Biochemist: A leucine on one of the target's helices meets side chains from every CDR loop of our starting nanobody. The target is a HupH hydrogenase expression protein C-terminal domain-containing protein from Pseudomonadota.

Its sequence is: MTEDGLTLKDFMPKSATGNVPLLLHEIRHALRKLAETGERTVIDLGGIPMFGTEIEEFDRMLGRGEVSATIEAGGPTEIWETEFPGVWRVIHRTAEGLTLARQIEIATVPDILAAQPSDIAAGLARLSTRLAYEYDQEDAK

The nanobody starts as: QVQLQESGGGLVQAGGSLRLSCAASGSISRISAAGWYRQAPGKQREFVAISDDDFADYAGSVKGRFTISRDNAKNTVYLQMNSLEPEDTAVYYCNVFIRSKIYWGQGTQVTVSA

The two are predicted to dock like this:
């Protein structure tokens, strides 16, 4: 007890925004649409203020599942499955470690993990070149 | 820019009914999740009702008396309040989720006289 007649619960912040319940219901709505139609949804948390213990409440309600990934490209993008298959947390950071964006992606797999068509084409070209260098002993093709 | 217009409040005697409306304008996107909250003088804002297209839930103190509903064509969410009691007196606020943002109404006064 830090002061006479007061407990720690007397200093816990009140819900500052009230946004967490509505956000969780929107995630449920989006998950239902994914299940029914395959429709993907991305929710950018940057437009949804949450303060103090609301962030911890939100994190606790979604939990963590078994799958995570990191993409290292100038700054890390961290991806976690929540306890609800199809609901993913995606956090983009700068190289300096500052949070750039926080997103919820409702999808079978987050879109950023998919190889883009241009990257696939570059990979094909690169593999083709490597195979020619390593194994193509003949002249003139 | 999205704007919410709340309406339907006013003065009503105990046992009466009111229907609150929360209409979104300035957006072509529909309301998805939506909720109602209230704040009586000197008290904290408290949860009243919440819904999406397939689900609704209510605070225990209003369950059975209040019903949340919506009209997607009008981009409007409603709160039907029946069997009103003086303890229901408060400013009522809606909030709505539209395209990764949450918007709050300005509030509408409901006063229930004994």
């Amino acid at each position: 007890m830090t002061e006479d007649g007061l407990t720690l619960k007397d200093f816990m912040p009140k819900s500052a925004t009230g946004n967490v319940p509505l956000l969780l219901h929107e995630i449920r709505h989006a998950l239902r649409k994914l299940a029914e139609t395959g429709e993907r949804t991305v929710i950018d948390l940057g437009g949804i203020p949450m303060f103090g213990t609301e962030i911890e409440e939100f994190d606790r309600m979604l939990g963590r599942g078994e799958v995570s990934a990191t993409i290292e490209a100038g700054g890390p993008t961290e991806i976690w499955e929540t306890e609800f298959p199809g609901v993913w947390r995606v956090i983009h950071r700068t190289a300096e470690g500052l949070t750039l964006a926080r997103q919820i992606e409702i999808a079978t797999v987050p879109d950023i993990l998919a190889a883009q068509p241009s990257d696939i084409a570059a990979g094909l070209a690169r593999l083709s070149t490597r195979l020619a260098y390593e194994y193509d002993q003949e002249d003139a093709k | 820019q999205v704007q919410l217009q709340e309406s339907g409040g006013g003065l009503v005697q105990a046992g009466g009914s009111l229907r609150l409306s929360c209409a979104a304008s300035g957006s072509i996107s529909r309301i998805s999740a939506a909720g109602w909250y209230r704040q009586a003088p000197g008290k904290q804002r408290e949860f009243v009702a919440i819904s999406d297209d397939d689900f609704a839930d209510y605070a225990g103190s209003v369950k059975g008396r209040f019903t949340i509903s919506r009209d997607n064509a009008k981009n409007t969410v409603y709160l039907q309040m029946n069997s009103l009691e003086p303890e229901d007196t408060a400013v009522y606020y809606c909030n709505v989720f539209i395209r990764s943002k949450i918007y709050w109404g300005q509030g509408t006064q409901v006063t229930v006289s004994a």

Structural biologist: That is the target's Leu22, counting sequentially along each chain with no antibody numbering scheme. Every structure and outcome here is a computational prediction about the interface, not measured in a lab.

Biochemist: The binder's Ala34, in CDR1, only grazes that leucine. What does Ala34Ser do?

Structural biologist: The mutant ranks far lower than the start, and the model cannot place it reliably. So faint a contact hardly explains that, though a hydroxyl may disturb the nanobody's own packing.

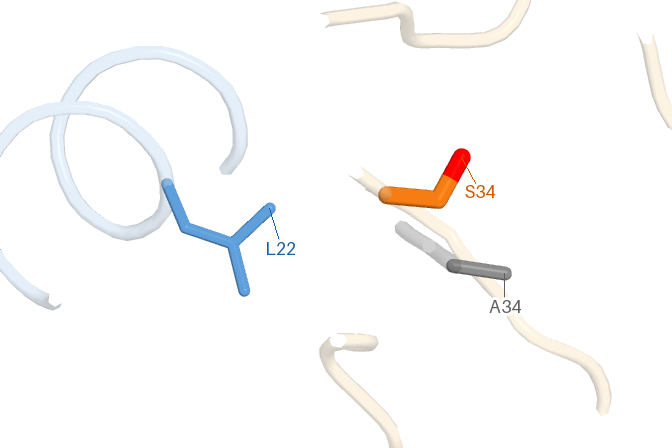
Ala34Ser beside target Leu22, with the old side chain gray, the new one orange and the target blue. These views use one predicted model apiece and draw its polar contacts as dashes; the description keeps to bonds found in a majority of the models.

Biochemist: In CDR2, Asp54 lies against the target's Arg32 and forms a salt bridge with it. How about Asp54Asn?

Structural biologist: It ranks higher and becomes the current lead. Asn54 still rests on Arg32, without the salt bridge. A small polar side chain apparently needs no charge here, although the contacts don't say why neutral is preferred.

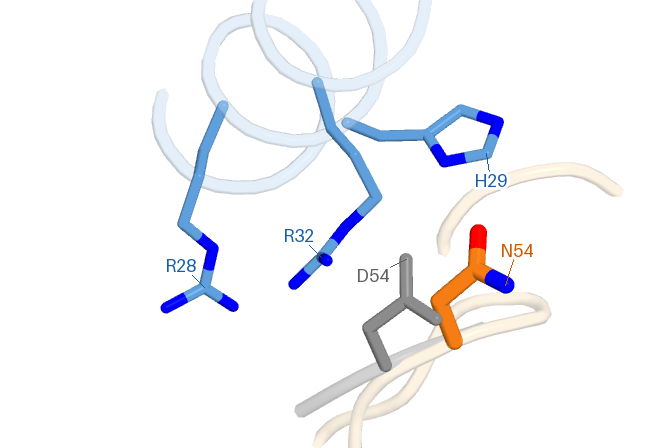
Asp54Asn with target Arg28, His29 and Arg32.

Biochemist: Ile102 in CDR3 touches the target's Asn19, Leu22, Leu23 and Ile48. What happens with Ile102Gln?

Structural biologist: That ranks far lower than the current lead. Gln102 hydrogen-bonds to Asn19 but gives up the hydrophobic contacts. The nanobody shifts, and its Asp52, Asn54 and Phe97 lose their packing against His29, Arg32 and Ile43, respectively. An amide is probably a poor match for this greasy patch.

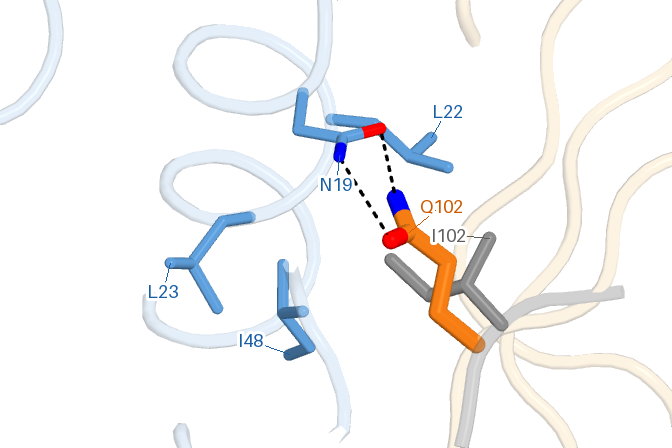
Ile102Gln with target Asn19, Leu22, Leu23 and Ile48.

Biochemist: Ser32 in CDR1 hydrogen-bonds to the target's Glu26 and His29. And Ser32Arg?

Structural biologist: Much lower, with no dependable arrangement of the complex. Arginine could in principle pair with glutamate, but I suspect it is too long for a spot where serine already reaches the helix.

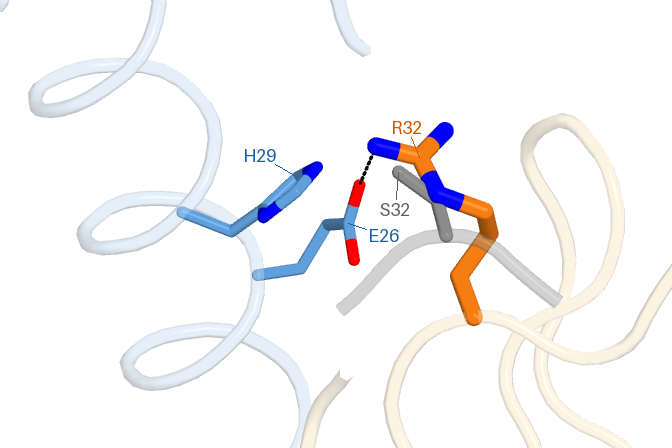
Ser32Arg with target Glu26 and His29.

Biochemist: Back to the binder's Asn54, resting on the target's Arg32. How does Asn54Phe fare?

Structural biologist: It ranks far lower, and the model settles on no convincing placement. Aromatic rings can stack on arginine, yet this position seems to prefer something small and polar, like asparagine or aspartate.

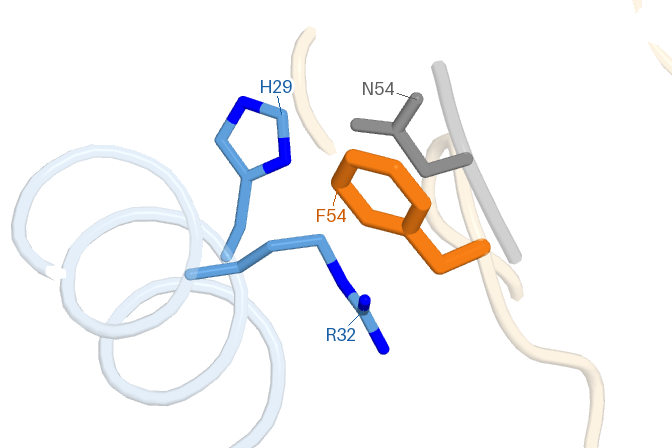
Asn54Phe with target His29 and Arg32.

Biochemist: Nearby, the binder's Asp52 leans on the target's His29. What about Asp52Glu?

Structural biologist: The ranking drops steeply, and the predicted complex is too uncertain to read contacts from. Since the charge is unchanged, the extra methylene is the likely problem, perhaps pushing the carboxylate out of position.

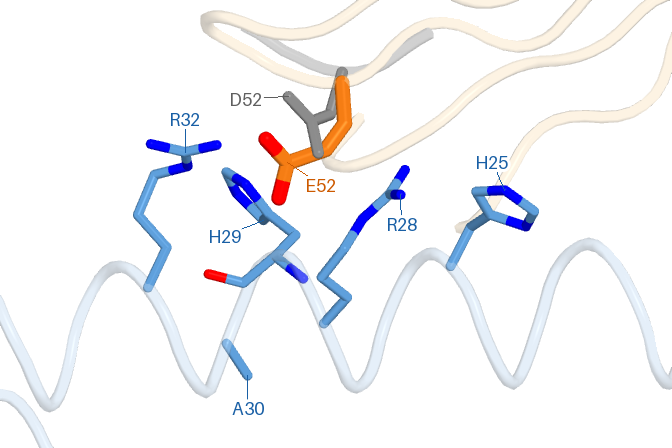
Asp52Glu laid onto the earlier design's pose, with target His25, Arg28, His29, Ala30 and Arg32.

Biochemist: Ala33 in CDR1 contacts the target's Leu22 and Glu26, and its backbone hydrogen-bonds to Glu26. What comes of Ala33Val?

Structural biologist: This one ranks higher, so the current lead now carries Ala33Val+Asp54Asn. The backbone hydrogen bond no longer appears, but valine keeps the packing and extends it to His25 and His29. The binder's Phe97 also picks up the target's Ile48. The added methyl groups probably fill spare room along the helix.

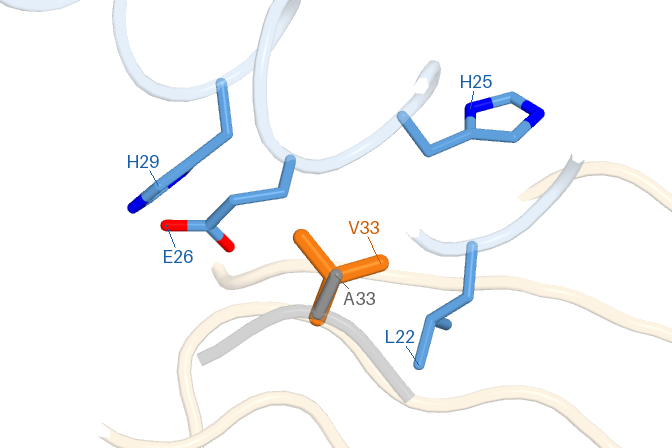
Ala33Val with target Leu22, His25, Glu26 and His29.

Biochemist: So Phe97, in CDR3, now sits against the target's Leu22, Glu26, Ile43 and Ile48. What does Phe97Met give?

Structural biologist: A mutant that ranks far lower. Methionine retains Glu26 and Ile48 and reaches Leu23, but loses Leu22 and Ile43. A flexible chain seems less able than the broad ring to bridge the target's helix and strand.

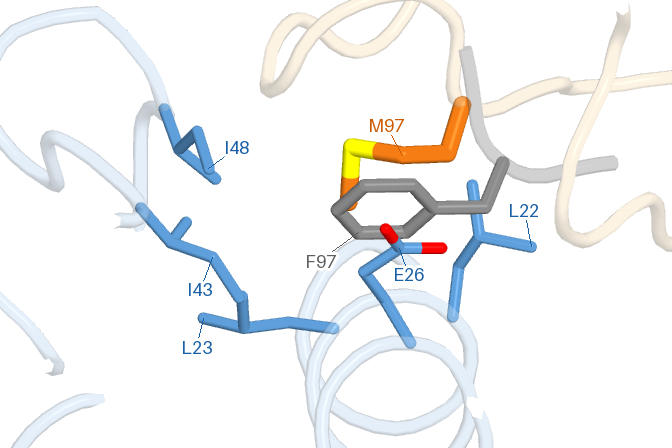
Phe97Met with target Leu22, Leu23, Glu26, Ile43 and Ile48.

Biochemist: Phe55 in CDR2 lies along the target's Arg28. Does Phe55Tyr change anything?

Structural biologist: It ranks about level, so the current lead keeps phenylalanine. Tyrosine preserves the packing and adds a hydrogen bond to Arg28. That bond may offer little over the ones both groups could make with water.

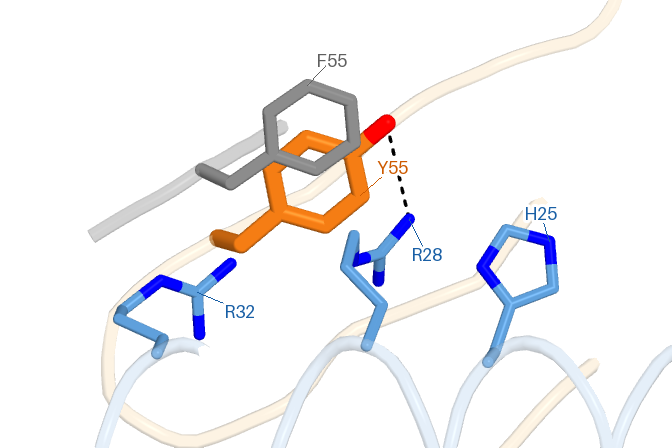
Phe55Tyr with target His25, Arg28 and Arg32.

Biochemist: In the current lead, Ser32 hydrogen-bonds to the target's Glu26. How does Ser32Tyr compare?

Structural biologist: It ranks much lower. The ring settles against His29, and the bond to Glu26 goes. Elsewhere, the binder's Asp52 loses a hydrogen bond to His29, and its Ile102 loses touch with Leu23. Taken with arginine, this suggests that bulky residues don't fit here.

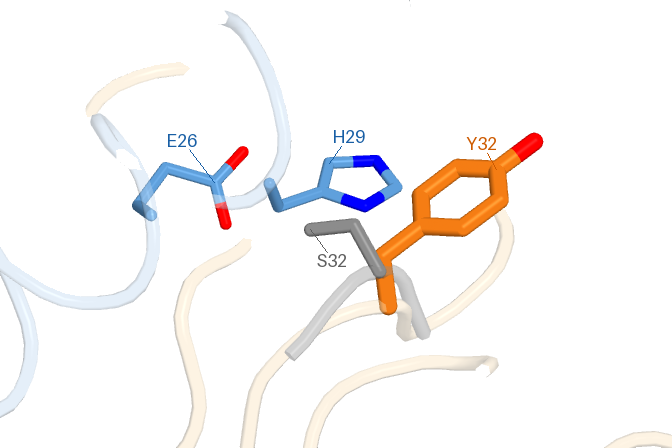
Ser32Tyr with target Glu26 and His29.

Biochemist: The binder's Ala34 still just brushes the target's Leu22. What about Ala34Met?

Structural biologist: That swap also ranks far lower. Methionine makes no more of Leu22 than alanine does, so the contacts offer no explanation. With serine losing too, alanine may be what the base of this loop accommodates best.

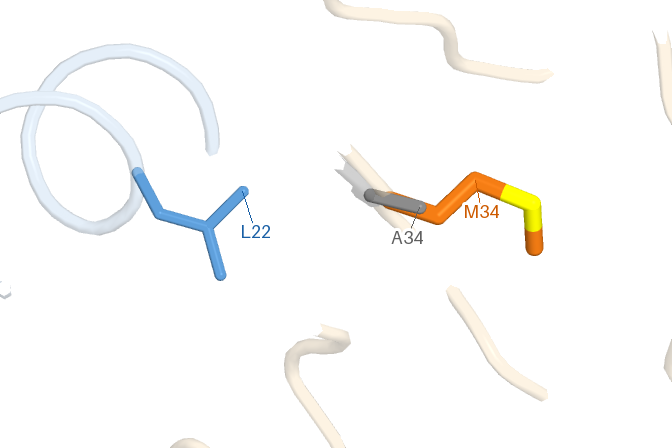
Ala34Met beside target Leu22.

Biochemist: And Phe97Leu, replacing the ring that meets the target's Leu22, Glu26, Ile43 and Ile48?

Structural biologist: Leucine ranks far below phenylalanine and yields no trustworthy model of the complex. As with methionine, being hydrophobic seems insufficient without the ring's size and flat shape.

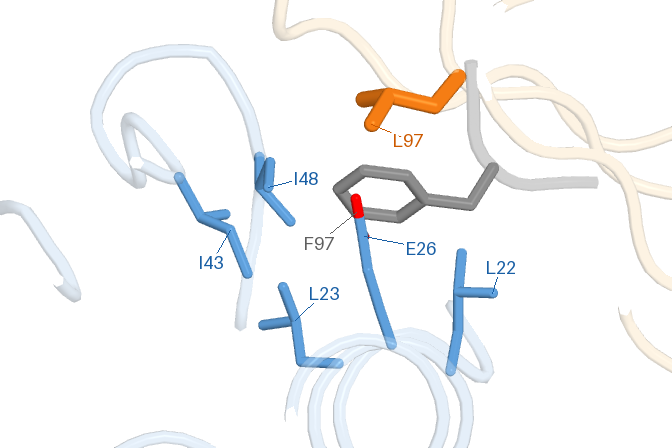
Phe97Leu with target Leu22, Leu23, Glu26, Ile43 and Ile48.

Biochemist: Ser100 in CDR3 hydrogen-bonds to the backbone of Asp44, on the target's strand. Where does Ser100Asp land?

Structural biologist: Higher, and the swap joins the current lead. Asp100 trades that bond for packing against Ile43 and Asp44. Meanwhile, the binder's Ser32 gains a hydrogen bond to His29, and its Phe97 loses contact with Leu22. Two neighboring aspartates would ordinarily repel, so a closer fit along the strand is a likelier reason than charge.

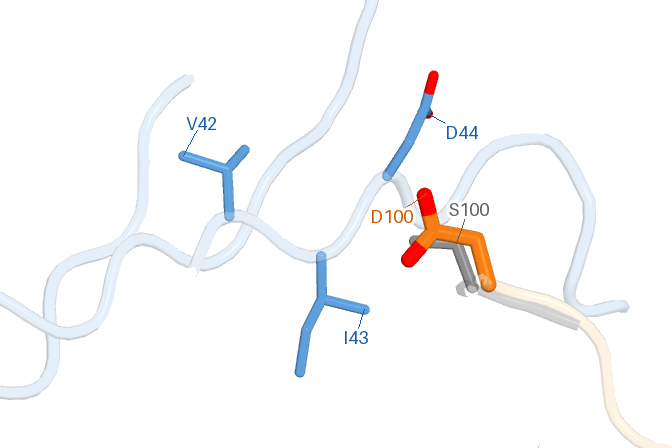
Ser100Asp with target Val42, Ile43 and Asp44.

Biochemist: Gly35 in CDR1 has only a glancing contact with the target's Leu22. What does Gly35Pro do?

Structural biologist: It ranks far lower. Proline does press against Leu22, as does the binder's Phe97 again, and Phe55 reaches the target's Arg32, though Ile102 loses Leu23. Those contacts don't account for the drop. Proline restricts the backbone and removes an amide hydrogen, which may strain the nanobody's fold.

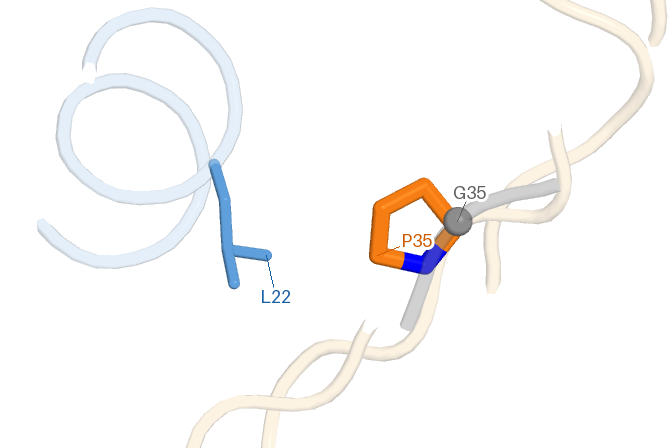
Gly35Pro beside target Leu22.

Biochemist: With Asp100 in place, Phe97 touches the target's Glu26, Ile43 and Ile48. How does Phe97Met do in this background?

Structural biologist: It ranks lower, by a smaller margin than before. Methionine again contacts Leu23, Glu26 and Ile48 and misses Ile43. The binder also loses Ser32's bond to His29 and Ile102's contact with Leu23. The ring still seems better suited to reaching the strand.

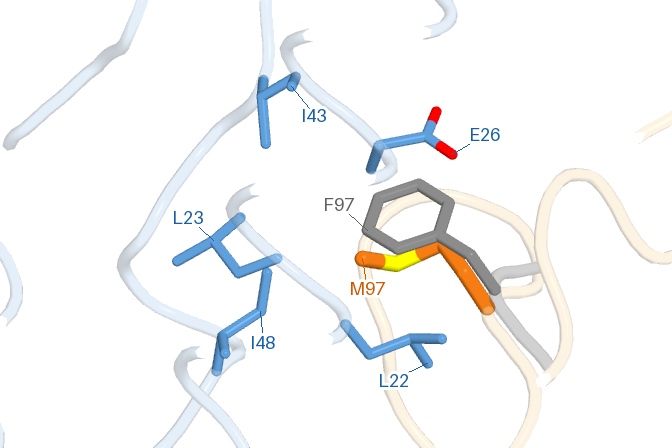
Phe97Met with target Leu22, Leu23, Glu26, Ile43 and Ile48.

Biochemist: Which design comes out best overall?

Structural biologist: Ala33Val+Asp54Asn+Ser100Asp, which ranks far higher than the start and has a confidently predicted interface.

Its sequence is: QVQLQESGGGLVQAGGSLRLSCAASGSISRISVAGWYRQAPGKQREFVAISDDNFADYAGSVKGRFTISRDNAKNTVYLQMNSLEPEDTAVYYCNVFIRDKIYWGQGTQVTVSA

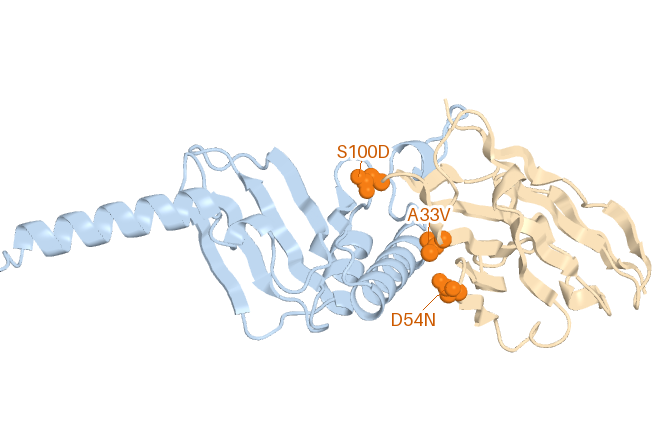
The whole final complex, with the target pale blue, the binder pale orange and the side chains changed by Ala33Val+Asp54Asn+Ser100Asp as orange spheres.

Biochemist: Then what does this target want from a binder?

Structural biologist: The predictions favor well-fitted hydrophobic side chains over the target's Leu22, Leu23, Ile43 and Ile48. On the binder, that means valine at 33 against the helix, phenylalanine at 97 spanning helix and strand, and isoleucine at 102. The binder's Ile50, Asn95 and Trp104 also make contacts, but no swap tests them.

Around that core, they favor short polar residues on the binder: Ser32 bonding to Glu26 and His29, Asp52 engaging His29 and the target's Arg32, and Asp100 along the strand. Asparagine is preferred at 54, although it is not among the final contacts, and either phenylalanine or tyrosine serves at 55.

They argue against bulk at 32 or 54, a longer acid at 52, methionine or leucine at 97, and a polar amide at 102. They also favor keeping Ala34 and Gly35, where every swap tried ranks far lower even though those residues scarcely reach the target.